How does a small protein grip a surface where greasy side chains sit beside charged ones? It has to cover the former without stranding the latter against a like charge. The target here is UPF0102 protein cgR_1859 from Corynebacterium glutamicum, and the binder is a 70-residue, two-helix minibinder whose N-terminal strand pairs with a target strand.

Target sequence: MKTQKQYLGAFGEDVALQQYLDDQATLLDRNVRYSCGELDLIVRLASGVVVFVEVKTRRGSAFDSAAAVNNQKMLRMRRAAALWLEGKPYTPIRFDVVAIVLDPHTGRPGITVYEDVEHGAR

Starting binder: NKFKKKNKFLPVNFSIEEILKKIKEFLKRAIELKKEMPNPGDDGREELEEDFEDIMHMLRFLLSQLKEQQ

Here is the predicted structure of the unmutated complex.
């Protein structure tokens, strides 16, 4: 049985994924878990770039810096991405953060995409 | 580290099949919350009421998306 946080998170991930699909991206993988870190969504853009996407879902009107991903979280994402890339052909990569804020009265999702938050994880 | 901010707008373009699947899942969750709802004034009731309202808001959104697909 899913917790309420899992219902909100899954919905936010589906919303985020659809934004990339609408821009002609394809889904490569999702909810990838390693001991060193996790990846919410992995998509390939029409350009061929592979994007590792972190999805943050909140309810309410708070618009504090949802784009802030602390250094420890970025390190975990980079480590997970490295493992996912093992054995695959070279490809340019990017890390994005998608913030989903659900309107507390209507449930309408507000979507903000922060592209290229690490310029190739340096 | 600078990043580019790009906002996307509604509507979200789920397929009809995906919308119906999500509606079914969220209806089931709403029913579960109603069955588990503590009595008024009991510990935890406010939290579950908020959870129920969230599910109902998401259902309202999904129904609006389904109507636009008509």
């Amino acid at each position: 049985m899913k917790t309420q946080k899992q219902y909100l998170g899954a919905f936010g991930e589906d919303v985020a994924l659809q934004q990339y699909l609408d821009d002609q991206a394809t889904l490569l993988d999702r909810n990838v878990r390693y001991s060193c870190g996790e990846l919410d969504l992995i998509v390939r853009l029409a350009s061929g770039v592979v994007v590792f996407v972190e999805v943050k879902t909140r309810r309410g009107s708070a618009f504090d810096s949802a784009a802030a991903v602390n250094n420890q979280k970025m390190l975990r994402m980079r480590r997970a991405a490295a493992l996912w890339l093992e054995g695959k052909p070279y490809t340019p990569i990017r890390f994005d953060v998608v913030a989903i804020v659900l309107d507390p009265h209507t449930g309408r999702p507000g979507i903000t995409v922060y592209e290229d938050v690490e310029h190739g994880a340096r | 580290n600078k990043f580019k901010k790009k906002n996307k707008f509604l509507p979200v373009n789920f397929s009809i099949e995906e919308i119906l699947k999500k509606i079914k899942e969220f209806l089931k969750r709403a029913i579960e919350l109603k069955k588990e709802m503590p009595n008024p004034g009991d510990d935890g009731r406010e939290e579950l009421e908020e959870d129920f309202e969230d599910i109902m808001h998401m259902l309202r959104f999904l129904l609006s998306q389904l109507k636009e697909q008509q």

All structures and binding effects here are computed, with none measured. Each candidate mutates the baseline, the best binder so far, and replaces it only if predicted to do better.

## Candidate 1: N1P

Q: Before N1P goes on the order sheet, is it predicted to hurt binding?

A: No, it is essentially neutral. At the binder's tip, Asn1 only grazes target Val117 and Glu118, and proline just brushes Gly120 and Ala121 instead.

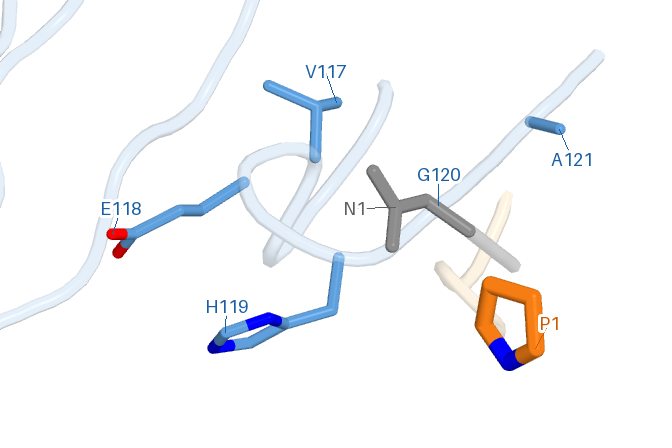
N1P near target Val117 to Ala121, with the old side chain gray, the new one orange and target residues blue. The close-ups each come from a single predicted structure, whose polar contacts are dashed; the description keeps to bonds found in a majority of the models.

## Candidate 2: N7L

Q: Where does N7L land relative to the baseline in the predictions?

A: On par. Asn7, in the binder's strand, hydrogen-bonds to target Thr112, and leucine rests against that residue instead. Threonine offers both a hydroxyl and a methyl group, so either partner may suit it.

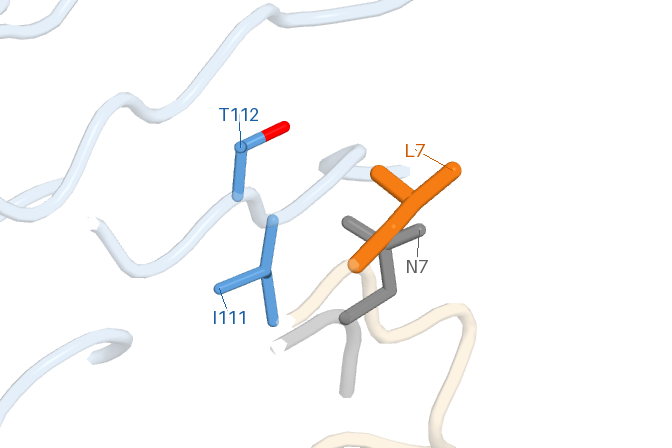
N7L beside target Ile111 and Thr112.

## Candidate 3: F3L

Q: Would swapping the baseline for F3L improve predicted binding?

A: No, it is a lateral change. Phe3, in the binder's opening loop, lies against target Val117. Leucine keeps that contact and adds Tyr114, so the aromatic ring seems dispensable.

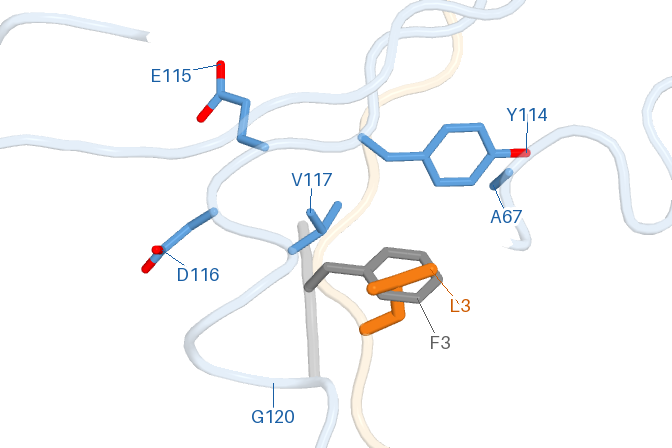
F3L near target Tyr114 and Val117.

## Candidate 4: D54E

Q: Is ordering D54E expected to cost us binding?

A: No, it actually helps, and it becomes the baseline. Asp54, in the binder's second helix, forms a salt bridge with target Arg59. Glutamate keeps the bridge while also hydrogen-bonding to target Gln4 and touching Pro104. The extra methylene probably lets one acid reach more partners, although contacts shift elsewhere too.

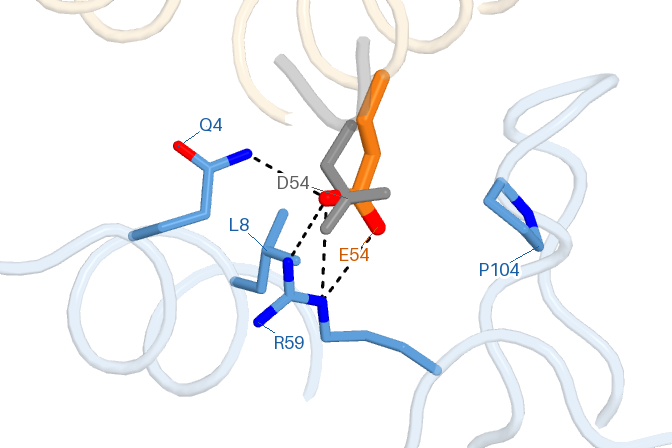
D54E among target Gln4, Leu8, Arg59 and Pro104.

## Candidate 5: K22E

Q: Where do the predictions place K22E against the baseline?

A: Far below it. Lys22, in the binder's first helix, leans on target Phe11 and forms a salt bridge with Asp14. The variant has no reliable modelled pose, so its contacts are unknown. Replacing that bridge with two facing acids is a plausible cause in this baseline.

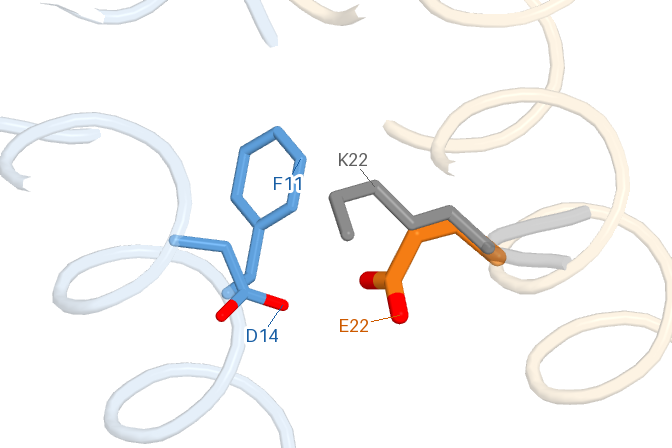
K22E near target Phe11 and Asp14, with the variant overlaid on the baseline's pose.

## Candidate 6: E18K

Q: Would switching to E18K strengthen predicted binding?

A: Yes, it is an improvement and is carried forward. Glu18, in the binder's first helix, sits close to target Asp14, another acid. Lysine turns that repulsion into a salt bridge, which apparently outweighs its own nearness to target Arg30.

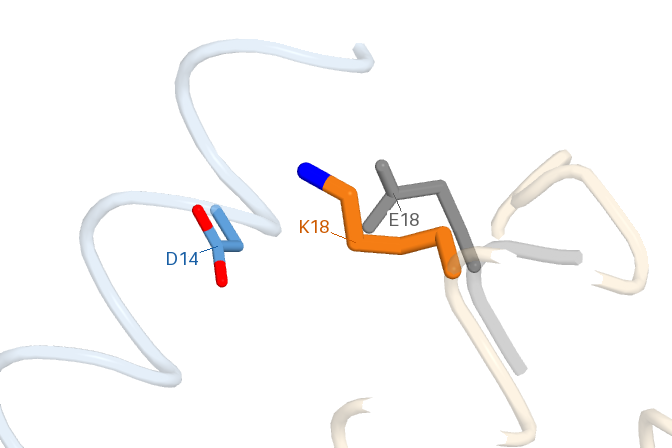
E18K beside target Asp14.

## Candidate 7: E25S

Q: Before we order E25S, should we expect weaker binding?

A: No, it is about neutral. At position 25 of the binder's first helix, glutamate and serine both only skim target Tyr7. Binder Lys18 trades its Asp14 bridge for a hydrogen bond to target Gln18, hinting that removing the acid at 18 matters more than that particular bridge.

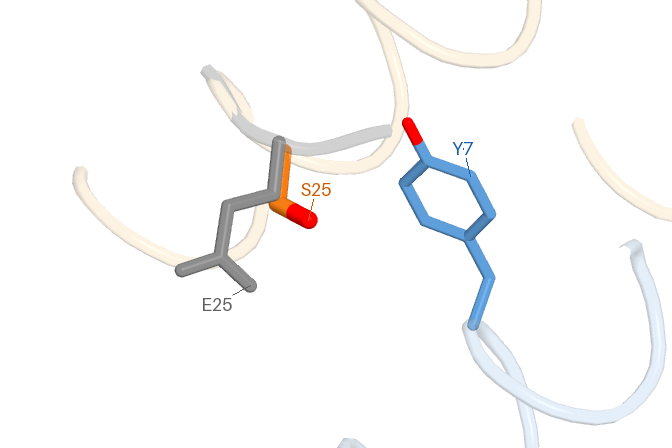
E25S beside target Tyr7.

## Candidate 8: I55Q

Q: How does I55Q compare with the baseline in predicted binding?

A: It falls far below. Ile55, in the binder's second helix, nestles against target Gln4. Glutamine keeps the contact and adds a hydrogen bond, but binder Phe14 and Lys22 lose target Phe11, and binder Arg29 no longer rests on Gln4. The local contacts do not explain the drop, though a nonpolar residue here may help position the helices.

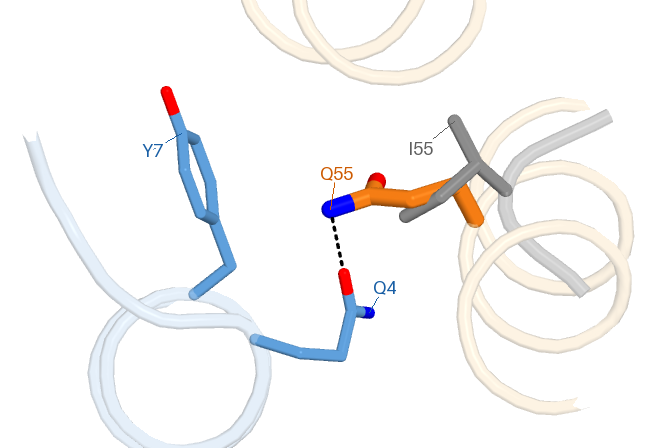
I55Q near target Gln4 and Tyr7.

## Candidate 9: L62I

Q: Would trading the baseline for L62I improve the predicted hit?

A: No, it is a setback. Leu62, in the binder's second helix, lightly touches target Phe11, while isoleucine makes no lasting target contact. Binder Lys22 also loses Phe11, and binder Asp51 loses a salt bridge to target Arg59. Branching nearer the backbone may disturb how the helix sits.

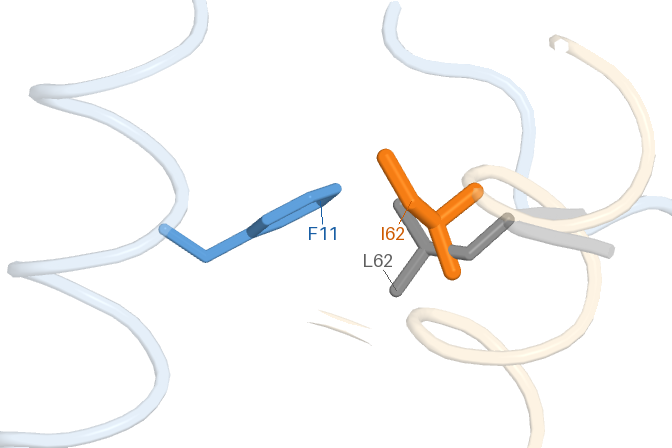
L62I near target Phe11.

## Candidate 10: N1I, F14W, K22L, F26V

Q: If N1I, F14W, K22L and F26V go on the order sheet together, is binding predicted to suffer?

A: Yes, severely, and no dependable pose emerges. In the baseline, binder Asn1 hydrogen-bonds to the backbone of target Val117, and loop residue Phe14 covers target Phe11, Asp14, Val15 and Gln18. Binder Lys22 bridges to Asp14, and Phe26, in the same helix, covers target Tyr7, Leu8 and Phe11. Three residues around Phe11 change at once, which may spoil the fit, but no single mutation can be blamed.

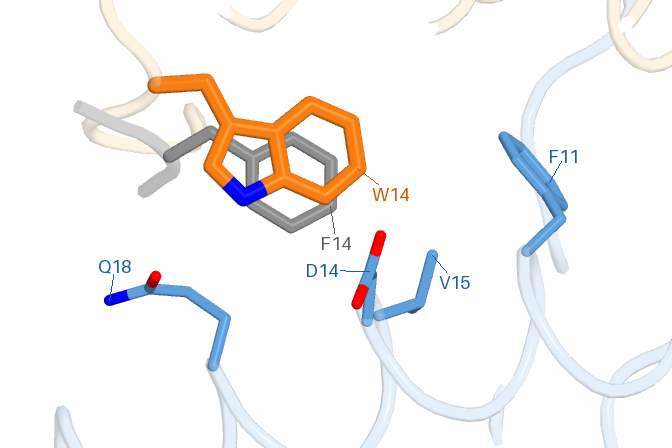
F14W among target Phe11, Asp14, Val15 and Gln18.

## Candidate 11: H57Q

Q: Where does H57Q land in the predictions, relative to the baseline?

A: Below it. His57, in the binder's second helix, lies along target Pro104, His105 and Thr106 and hydrogen-bonds to the His105 backbone. Glutamine bonds to target Arg59 and the Pro104 backbone but lies against only His105. Reduced coverage may contribute, as may losses elsewhere, including binder Lys18's salt bridge.

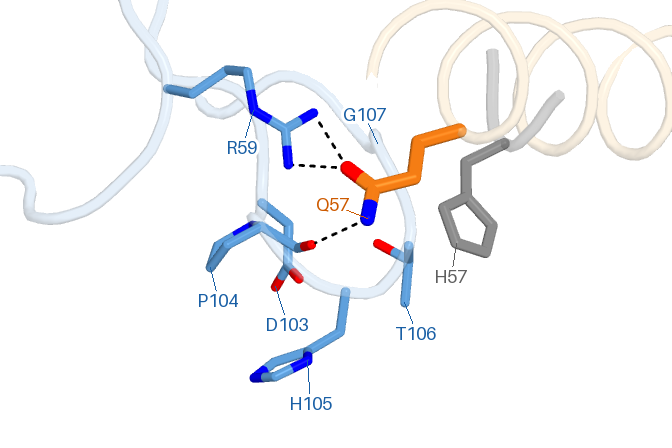
H57Q near target Arg59 and the loop from Asp103 to Gly107.

## Candidate 12: N1P

Q: Would adding N1P to the present baseline improve predicted binding?

A: No, it is a sideways move. Binder Asn1 now hydrogen-bonds to the backbone of target Val117, and proline holds no steady contact. A bond at a flexible chain end is probably worth little.

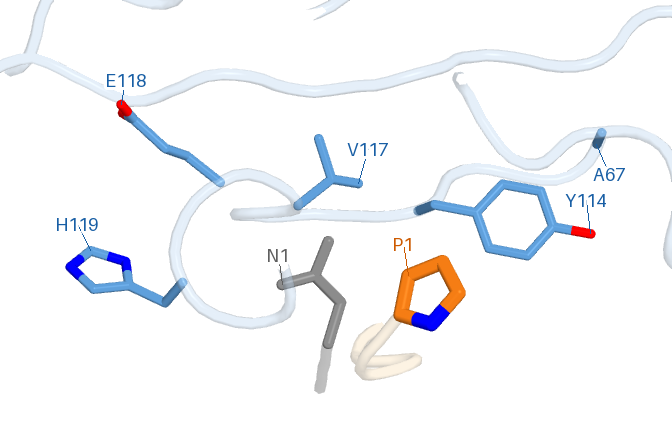
N1P near target Val117, Glu118 and His119.

## Candidate 13: K5F

Q: Before K5F is ordered, do the predictions say it hurts binding?

A: No, it changes little. Lys5, in the binder's strand, rests on target Thr112. Phenylalanine instead shows a main-chain hydrogen bond with target Val113, which needs no aromatic ring.

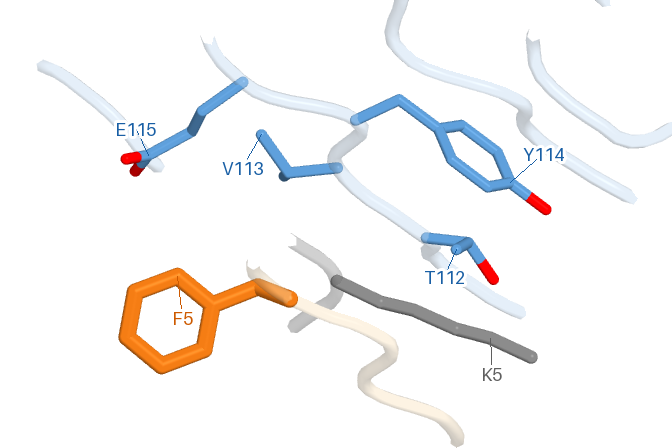
K5F beside target Thr112 to Glu115.

## Candidate 14: K6E

Q: Where is K6E predicted to fall against the baseline?

A: Level with it. Binder Lys6 pairs backbone to backbone with target Val113, whereas glutamate only brushes Ile111 and Thr112. The strand seems to tolerate both the charge reversal and one lost link.

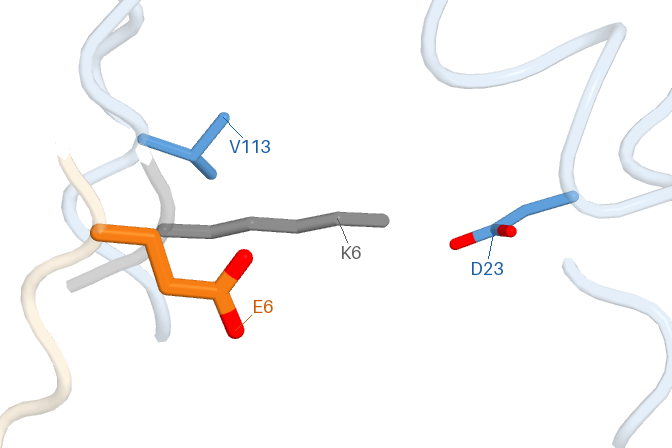
K6E near target Asp23 and Val113.

## Candidate 15: K4V, K22E, H57N, M58I

Q: Would a variant combining K4V, K22E, H57N and M58I improve predicted binding?

A: Yes, and all four enter the baseline. In the binder's strand, Val4 touches target Tyr114, replacing Lys4's backbone pairing with Glu115. Binder Glu22 keeps target Phe11 but faces Asp14 with a like charge. Binder Asn57 still touches target His105 and moves its hydrogen bond to the Pro104 backbone. Next door, Ile58 meets target Phe11, whereas Met58 meets Leu8, Leu102 and Gly107.

No one mutation can take the credit. K22E fares badly alone in candidate 5, so context matters. Binder Lys18, absent there, may now offset the charge near Asp14.

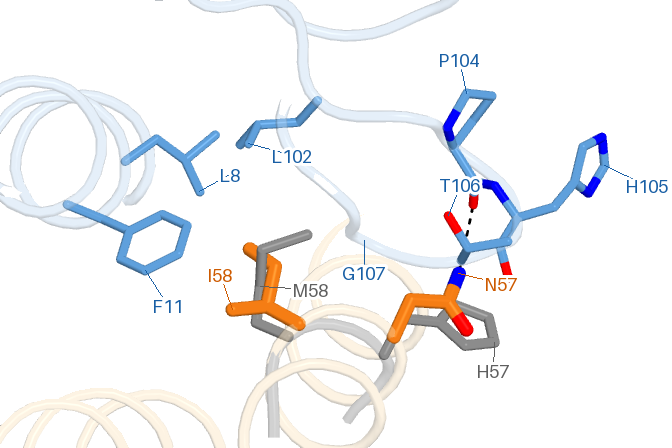
H57N and M58I near target Leu8, Phe11, Leu102 and Pro104 to Gly107.

## Candidate 16: E22W

Q: With E22W on the order sheet, should we expect binding to suffer?

A: No, it helps, and it becomes the baseline. Binder Glu22 touches target Phe11 but puts an acid beside Asp14. Tryptophan spreads over Ala10, Phe11 and Asp14 and hydrogen-bonds to Asp14. Its indole, a broad nonpolar face with an NH donor, likely suits this mixed patch while also removing the repulsion.

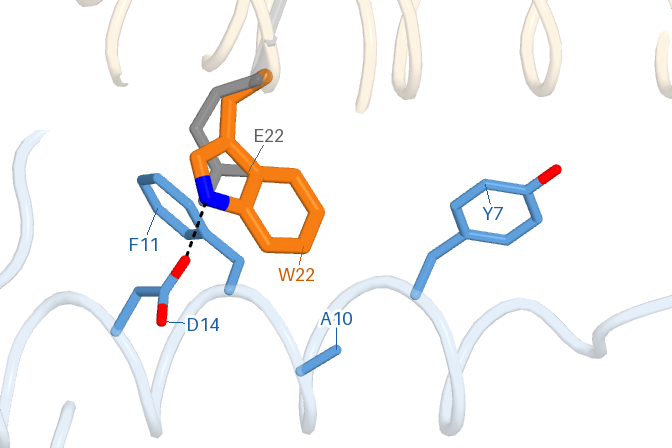
E22W among target Tyr7, Ala10, Phe11 and Asp14.

## Candidate 17: N1P

Q: Where does N1P land against this baseline in the predictions?

A: On par. Binder Asn1 grazes target Val117, and proline grazes His119 and Gly120. Binder Phe3 and Lys6 each lose a contact without evident cost, suggesting a forgiving end of the interface.

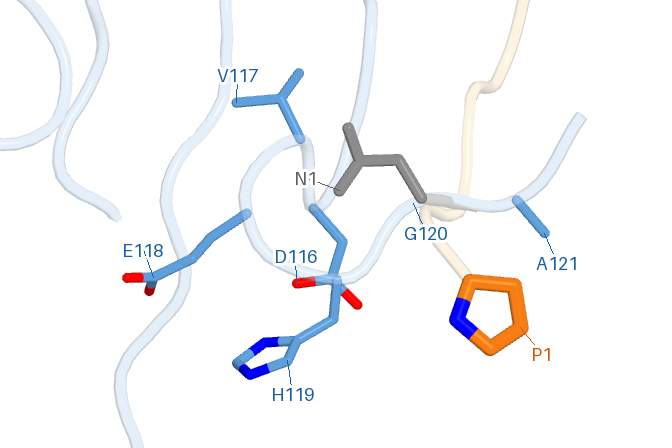
N1P near target Asp116 to Ala121.

## Candidate 18: N7E

Q: Would moving to N7E improve predicted binding?

A: No, it is a lateral change. Like leucine earlier, glutamate at binder position 7 exchanges asparagine's hydrogen bond to target Thr112 for simple contact. That bond appears optional.

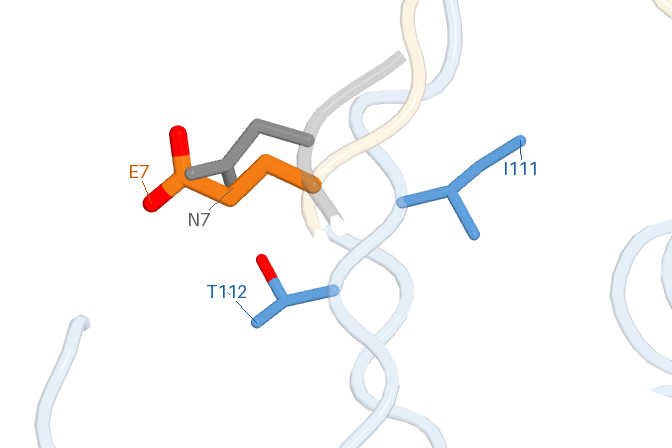
N7E beside target Ile111 and Thr112.

## Candidate 19: K5F

Q: Before ordering K5F on this baseline, should we expect it to hurt binding?

A: No, it is essentially neutral. Binder Lys5 touches target Thr112, and phenylalanine adds Tyr114, but binder Lys8 loses its backbone bond to target Ile111. The gain and loss may cancel.

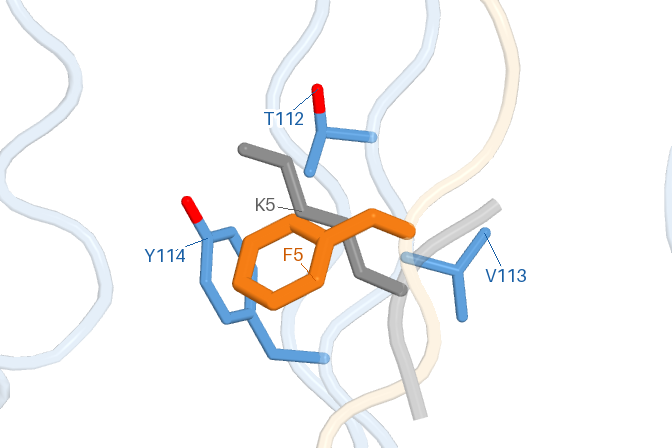
K5F beside target Thr112, Val113 and Tyr114.

## What the target wants

The best design is candidate 16, which differs from the start by K4V, E18K, K22W, D54E, H57N and M58I. It has a confidently modelled interface and is predicted to bind far better than the starting binder.

Final binder: NKFVKKNKFLPVNFSIEKILKWIKEFLKRAIELKKEMPNPGDDGREELEEDFEEIMNILRFLLSQLKEQQ

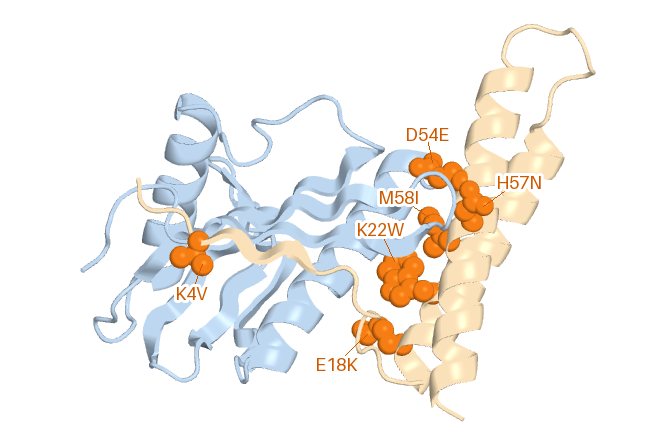
The whole final complex, with the target pale blue, the binder pale orange and side chains that differ from the start as orange spheres.

The predictions favor nonpolar cover around target Phe11, supplied by binder Phe14, Trp22, Phe26, Ile58 and Leu62. Beside it, target Asp14 is best met by positive charges or hydrogen-bond donors, here binder Lys18, Lys21 and Trp22. On the second helix, the predictions favor glutamate over aspartate at 54, reaching target Gln4 and Arg59, and isoleucine over glutamine at 55. Binder Asn57 bonds to the target's Pro104 backbone, though its merit is never tested alone.

The binder's strand pairs with target Ile111 and Val113 through backbone bonds, and the single mutations tried at positions 1, 3, 5, 6 and 7 make little predicted difference. The things to avoid are acids facing target Asp14, glutamine at binder 55 or 57, isoleucine at 62, and probably changing binder Phe14 and Phe26 together. An added hydrogen bond is no guarantee of a predicted gain, especially when contacts around target Phe11 are lost with it.